# Tuning a minibinder against a C_GCAxxG_C_C family protein

A histidine sits between a lysine and an isoleucine on a helix of our target, a C_GCAxxG_C_C family protein, offering a ring that can both stack and form hydrogen bonds. The would-be partner is a 77-residue minibinder. Every structure and outcome described here is computed, not measured.

Target sequence: MKSDPVTSAADLFAQGYNCSQSVFTAFAEENGLDPAIALKIATSFGGGIGRTGNVCGAVSGAILAIGLIHGMDSLQESGKKEQCYALDQEFIQKFTAKFGSIECTKLLGYNLGIPAEREEAGKKGVIKHICPGLVKGAAEILEELLKKDKDYRKT

Starting binder: DFWDRLEDREEFSERDLEGLSAEEKRAIARRALARILNAQAEGDDVDDEDFFDLLALAMAADDAEIYFRARRLLLNQ

Modelled complex:
Amino acid sequence: MKSDPVTSAADLFAQGYNCSQSVFTAFAEENGLDPAIALKIATSFGGGIGRTGNVCGAVSGAILAIGLIHGMDSLQESGKKEQCYALDQEFIQKFTAKFGSIECTKLLGYNLGIPAEREEAGKKGVIKHICPGLVKGAAEILEELLKKDKDYRKT
Amino acid sequence: DFWDRLEDREEFSERDLEGLSAEEKRAIARRALARILNAQAEGDDVDDEDFFDLLALAMAADDAEIYFRARRLLLNQ
């Protein structure tokens, strides 16, 4: 019964969950997925996919949420996969326009998959000071995207 | 009132943006960027906290131009 998934995502991140857990779980709960299951599924996408510095966890979490809500769960749903991909592409386009990249390394300036760089990123504070905004921004973009879809269906 | 307060105040936090219009938020972010650029041009120290504050303001203001400039400055420092 959460009333604002953007606030929920920010709160989850502040508690210590990773970016992917925070974004995915905030939207998964209101779409009927057990939050414990959402947290487990999203765990692996933290640190830019298992701490390899690749796709930002906030992006991965949003993509997981789009799949949960709009994904194809039957081969008989012609066109559903492409519809889901179109939403993924729109999210990625908007996130990239806002933040410059979807890659954790480019967003933070450090490759978290390299232990020395991850240590330096922590000392410089880039994770603490940049990642909350990435989580909030991803949740805001996702919320807007999902609201636009609902408004269309009502007409 | 807001514009007078903006001229008098040297620093804003993301919390100070609550309730402001989009135009007002962008004005604060642009003023913060100008302060950092001026400090750099004068050879003054600009620490990482100043860049982080600017990034937070730019994100809260939804101003991608300021965000990109601020991050580039931070990462090139």

Each step makes substitutions in the incumbent, the best binder so far. Residues numbered above 77 belong to the target, and all others named here belong to the binder.

Step 1. The substitution p.Arg15Glu reverses a loop charge in the starting binder, which has no dependable placement on the target and so no contacts to read. Predicted binding is on par with the incumbent's. Glu15 finds no lasting partner, and the change is dropped.

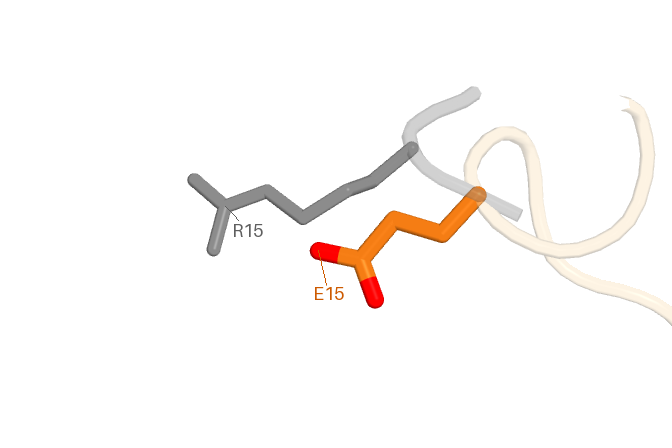
The site of p.Arg15Glu, with the old side chain gray and the new one orange; target residues, blue in close-ups, are too distant to appear. Throughout, dashed lines are the polar contacts of just the one model drawn; the discussion ignores those that don't recur across predictions.

Step 2. In helix 3, p.Asp48Gln removes a charge and p.Phe52His makes a ring more polar. The thing to know about this pair is that it leaves the modelled interaction about where it was. The binder's position stays uncertain, and neither is kept.

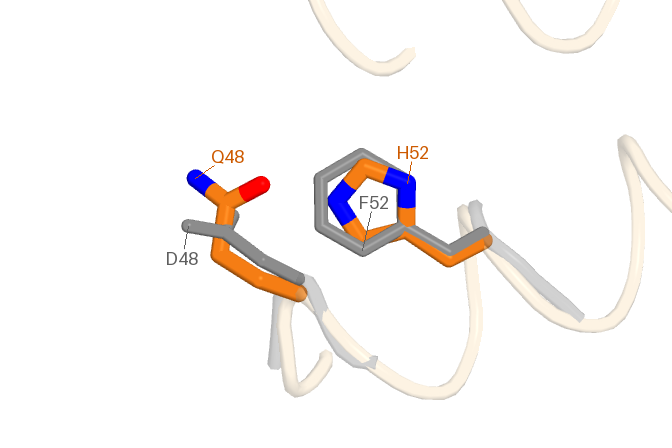
The sites of p.Asp48Gln and p.Phe52His, with no target residue near enough to draw.

Step 3. Should p.Leu74Lys put a positive charge in place of a hydrophobic side chain in helix 4, recognition of the target is expected to deteriorate. Neither version docks reliably, so contacts cannot say why.

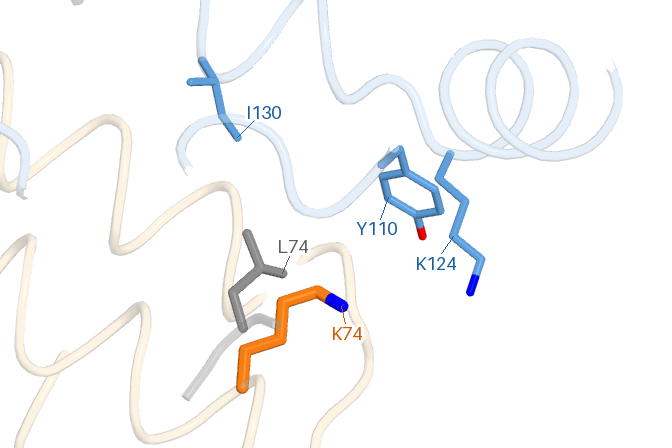
A view of p.Leu74Lys with target Tyr110, Lys124 and Ile130.

Step 4. Helix 3 takes a bulky ring through p.Asp48Trp and a short amide through p.Met59Asn. Computed binding is worse than the incumbent's. There is still no settled complex, and the two effects cannot be separated.

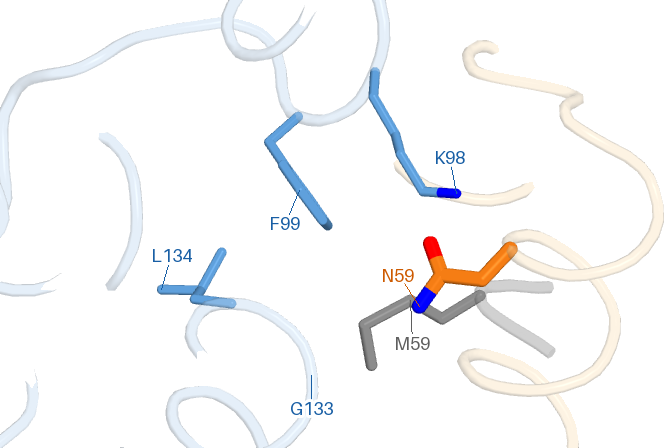
A view of p.Met59Asn with target Lys98, Phe99, Gly133 and Leu134.

Step 5. The substitution p.Ala64Leu enlarges a small side chain in helix 4. It leaves the predicted interaction essentially alone. Extra hydrophobic bulk here seems insufficient to seat the binder, and the starting design remains the incumbent.

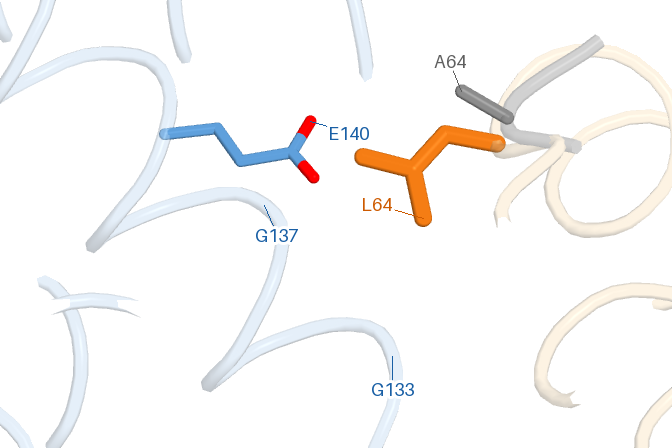
A view of p.Ala64Leu with target Gly133, Gly137 and Glu140.

Step 6. Three acidic residues without assignable contacts change: p.Glu14Trp in a loop, and p.Asp48Glu and p.Asp53Glu in helix 3. With these made, predicted recognition improves greatly, and this becomes the incumbent. Trp14 lies against target Pro132 and Gly133 and hydrogen-bonds to the backbone of Lys128 and His129. Glu48 hydrogen-bonds to Tyr110 and rests against Lys124, forming a salt bridge, while Glu53 only grazes His129. A broad indole plausibly suits the surface that a glycine leaves open, and glutamate reaches farther than aspartate, but no one substitution can claim the gain.

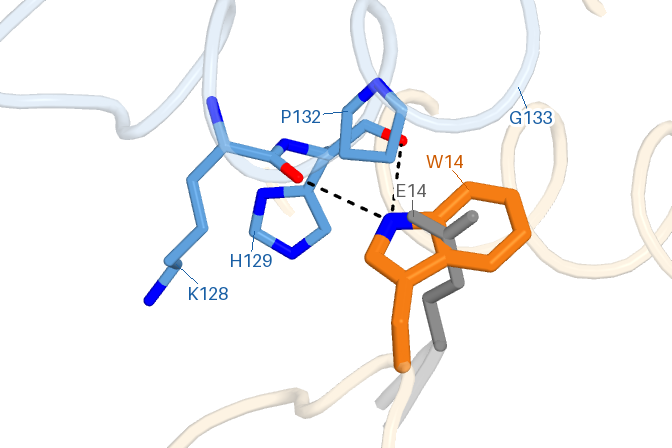
A view of p.Glu14Trp with target Lys128, His129, Pro132 and Gly133.

Step 7. Next come p.Phe12Glu in a loop and p.Tyr67Met and p.Arg71Lys in helix 4. Phe12 touches target His129, Tyr67 leans on Phe99 and hydrogen-bonds to its backbone, and Arg71 bonds to the backbone of Lys106. Predicted binding is far worse than the incumbent's. The binder loses its defined position, perhaps because two contacting rings go at once.

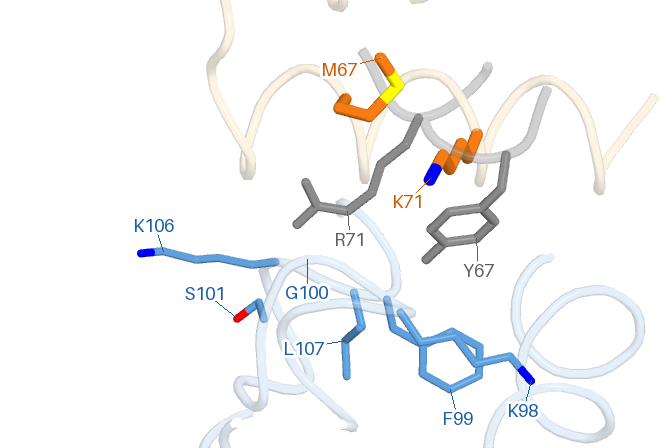
A view of p.Tyr67Met and p.Arg71Lys with target residues including Phe99, Lys106 and Leu107.

Step 8. Helix 3 receives p.Glu49Gln and p.Leu55Tyr, and the following loop p.Asp62Ala. Glu49 meets target His129, Leu55 meets Ile130, and Asp62 forms a salt bridge with Lys98. Together, the substitutions greatly weaken the modelled interaction. No clear docking survives, which could reflect crowding by the tyrosine, the missing charge pair, or both.

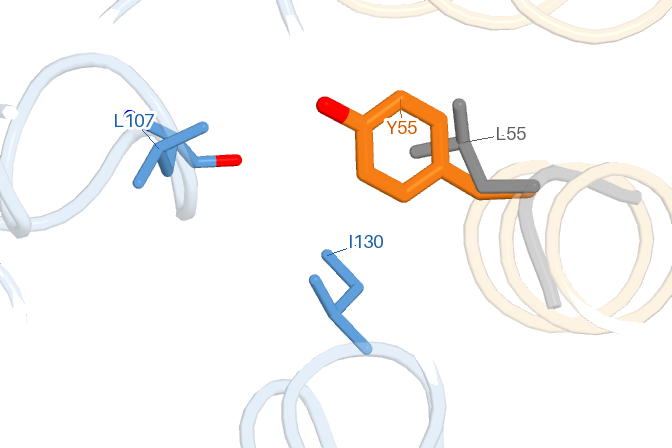
A view of p.Leu55Tyr with target Leu107 and Ile130.

Step 9. In helix 3, p.Ala56Ser alters a residue that just brushes target His129, and in helix 4, p.Leu75Phe alters one with no steady partner. Should both be made, recognition is predicted to continue much as before, so the incumbent stays. Ser56 still brushes His129, and Phe75 reaches Leu108 and Gly109. That gain may be offset elsewhere, since Glu11 loses its salt bridge to target Lys128 and Trp14 loses its hydrogen bonds to the target backbone.

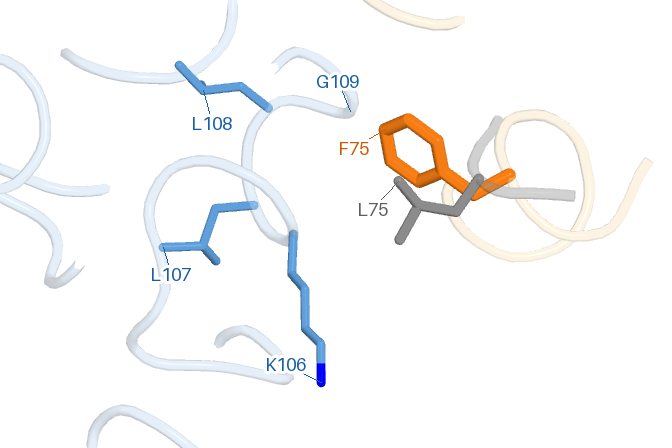
A view of p.Leu75Phe with target Lys106, Leu107, Leu108 and Gly109.

Step 10. On its own, p.Tyr67Asn replaces the helix 4 residue that lies against target Phe99 and bonds to its backbone. Computed binding falls far below the incumbent's, and the binder no longer docks convincingly. Asparagine can form hydrogen bonds, but probably lacks the reach and broad surface that tyrosine brings.

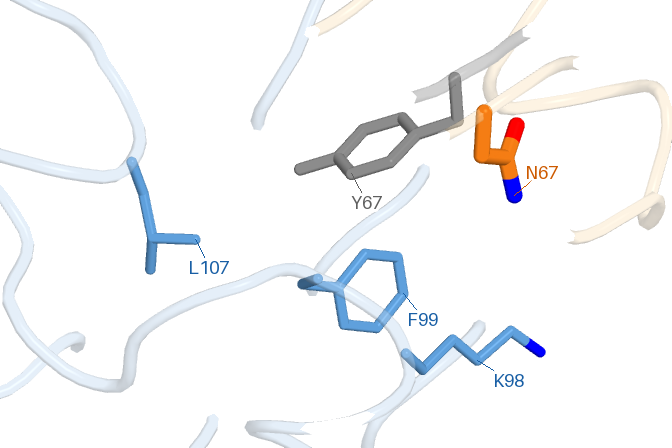
A view of p.Tyr67Asn with target Lys98, Phe99 and Leu107.

Step 11. Here p.Glu53Lys in helix 3 joins p.Tyr67His and p.Phe68Ile in helix 4. Glu53 skims target His129, Tyr67 engages Phe99, and Phe68 covers Lys98, Phe99 and Gly100. The trio severely weakens the predicted interaction, leaving no trustworthy arrangement. Shrinking both side chains around Phe99 is a likely cause, though the charge reversal may contribute.

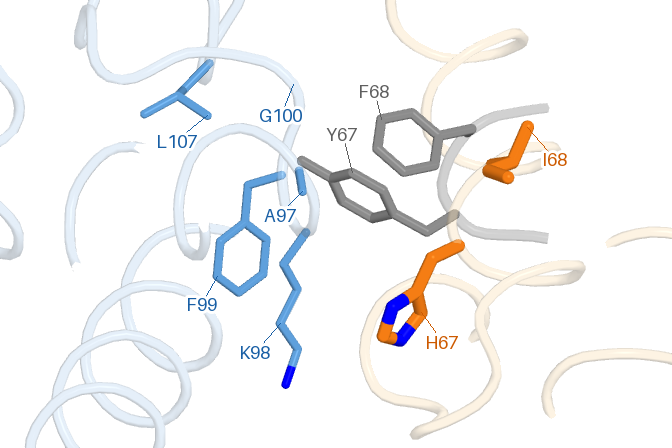
A view of p.Tyr67His and p.Phe68Ile with target residues including Lys98, Phe99 and Gly100.

Step 12. The substitution p.Glu11Asp shortens the loop acid paired with target Lys128, while p.Arg71Phe replaces the helix 4 hydrogen-bond donor to the Lys106 backbone. With both made, modelled recognition deteriorates sharply and the placement becomes uncertain. A phenyl ring cannot donate that bond, and aspartate may fall short of the lysine.

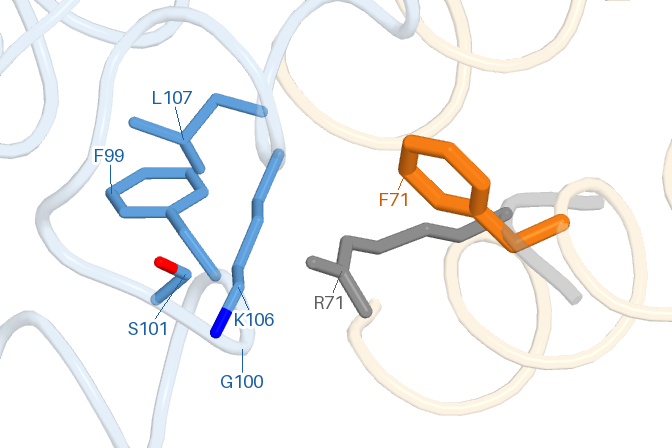
A view of p.Arg71Phe with target residues including Phe99, Lys106 and Leu107.

Step 13. Helix 3 takes p.Phe52Tyr and p.Leu55Lys. Phe52 nestles among target Lys124, Val126 and His129, and Leu55 sits against Ile130. Predicted binding is much poorer than the incumbent's, with no reliable complex to inspect. Forcing a charge against hydrophobic Ile130 looks more disruptive than adding a hydroxyl, although this step does not separate them.

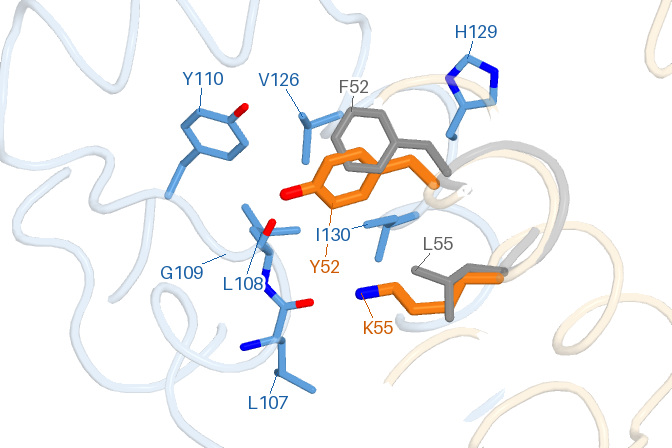
A view of p.Phe52Tyr and p.Leu55Lys with target residues including Val126, His129 and Ile130.

Step 14. With p.Glu11Tyr, the loop acid facing target Lys128 becomes aromatic, and with p.Tyr67Ile, the helix 4 ring on Phe99 becomes a branched aliphatic group. The combination weakens the computed interaction drastically. The binder has no clear seat, suggesting that hydrophobicity alone cannot replace Tyr67, though the salt bridge goes too.

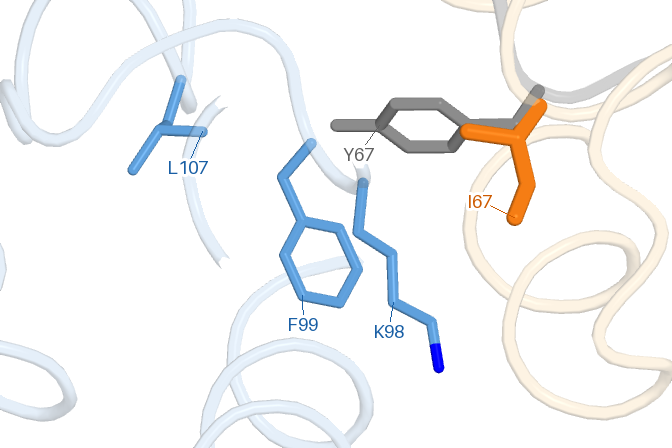
A view of p.Tyr67Ile with target Lys98, Phe99 and Leu107.

Step 15. The loop substitution p.Glu11Trp accompanies p.Tyr67Leu and p.Arg71Leu in helix 4, replacing partners of target Lys128, Phe99 and Lys106, respectively. Should all three be made, recognition is expected to deteriorate badly. Docking is unresolved, plausibly because these hydrophobic side chains cannot reproduce the old polar links.

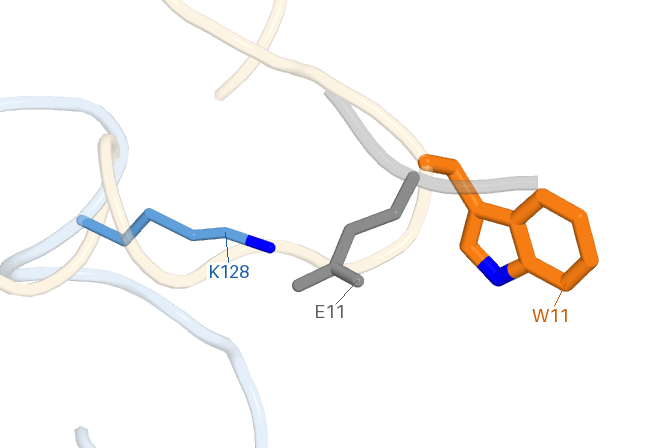
A view of p.Glu11Trp with target Lys128.

Step 16. The single substitution p.Phe12Val trims the loop residue resting on target His129. Predicted binding is worse than the incumbent's. Val12 makes no consistent contact, and Trp14 loses its bonds to the backbone of Lys128 and His129. Those bonds also vanish in step 9 at no net cost, so the missing ring contact probably matters in its own right.

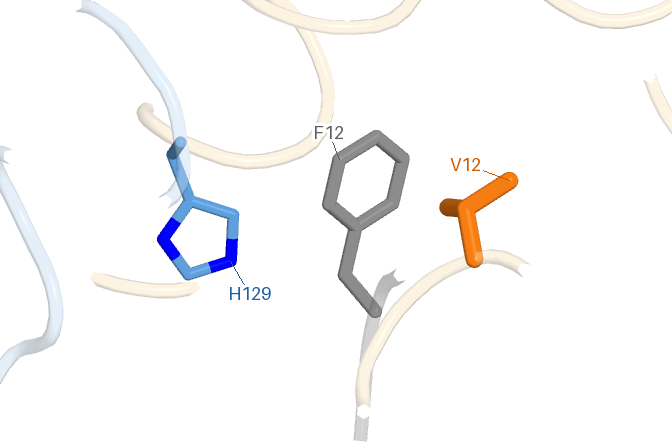
A view of p.Phe12Val with target His129.

Step 17. In helix 3, p.Phe52Tyr adds a hydroxyl to the ring touching target Lys124, Val126 and His129, while in helix 4, p.Ala64Gln lengthens a residue with no regular contact. The thing to know is that this pair strengthens the predicted interaction, and both carry forward. Tyr52 keeps Val126 and His129 but trades Lys124 for Ile130. Gln64 lies along Lys98 and hydrogen-bonds to the backbone of Ala97. That added link is an attractive explanation, but neither substitution is tested alone. The tolerance of Tyr52 also points to Lys55 as the trouble in step 13.

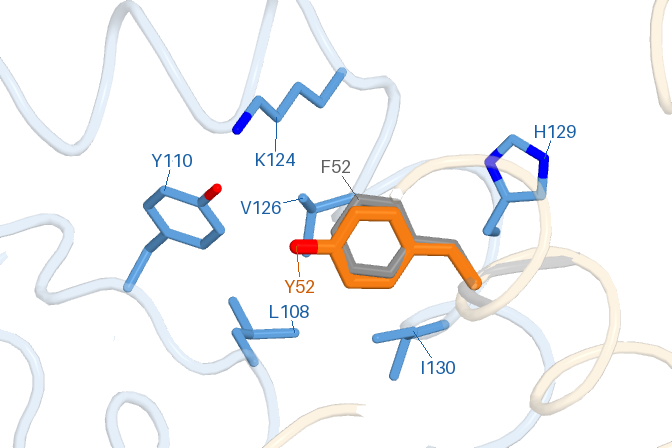
A view of p.Phe52Tyr with target residues including Lys124, Val126, His129 and Ile130.

Step 18. The substitution p.Leu55Ile moves the branch point of the helix 3 side chain touching target Ile130. Once it is made, modelled recognition improves, giving a new incumbent. Ile55 still touches Ile130, while Tyr52 leaves Ile130 and picks up Lys124. Arg71 now also rests on Leu107 and hydrogen-bonds to its backbone. The benefit may therefore be indirect, with a changed shape letting other residues settle.

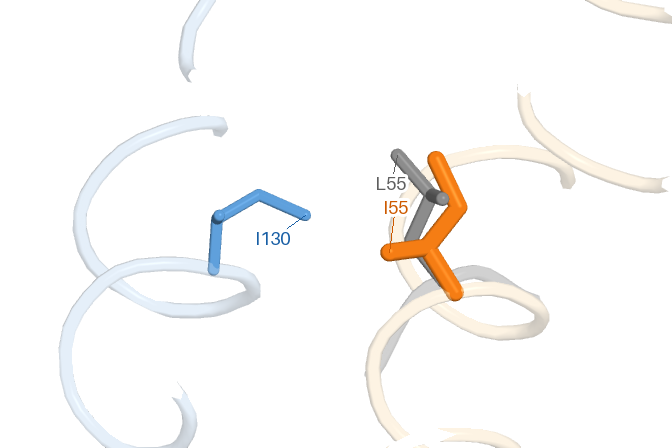
A view of p.Leu55Ile with target Ile130.

The best design overall is that of step 18, carrying p.Glu14Trp, p.Asp48Glu, p.Phe52Tyr, p.Asp53Glu, p.Leu55Ile and p.Ala64Gln. Its interface is confidently modelled, and its predicted binding is far better than the starting binder's.

Final binder: DFWDRLEDREEFSWRDLEGLSAEEKRAIARRALARILNAQAEGDDVDEEDFYELIALAMAADDQEIYFRARRLLLNQ

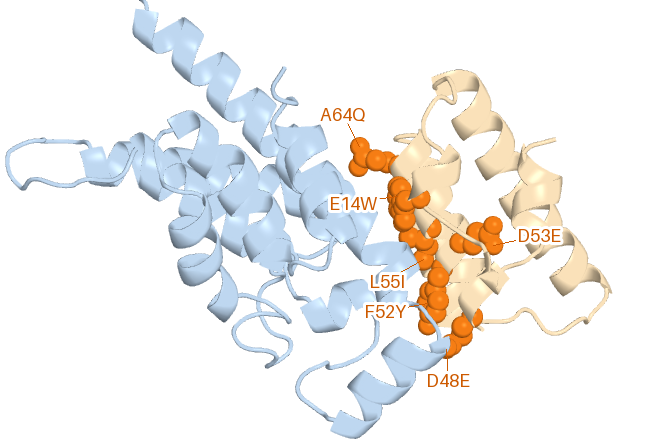
The whole final complex, with the target pale blue, the binder pale orange and side chains that differ from the start as orange spheres.

So what does this target want? Around its His129, the predictions favor aromatic binder residues: Phe12 and Tyr52 against the histidine, which Glu49 also touches, and Trp14 over Pro132 and Gly133. Facing Ile130 they favor an aliphatic residue at position 55, isoleucine over leucine, with Met59 spanning Phe99, Ile130 and Gly133. At Phe99 they favor Tyr67, supplying both a ring and a hydrogen bond, alongside Phe68.

Polar links complete the favored interface, though none is tested in isolation. Binder Glu48 and Asp62 pair with target Lys124 and Lys98, while Gln64 reaches the backbone of Ala97 and Arg71 that of Lys106 and Leu107. The predictions argue most directly against giving up the rings at positions 12 and 67. Combined substitutions also caution against lysine or tyrosine at position 55, and against replacing Glu11, Asp62, Phe68 or Arg71.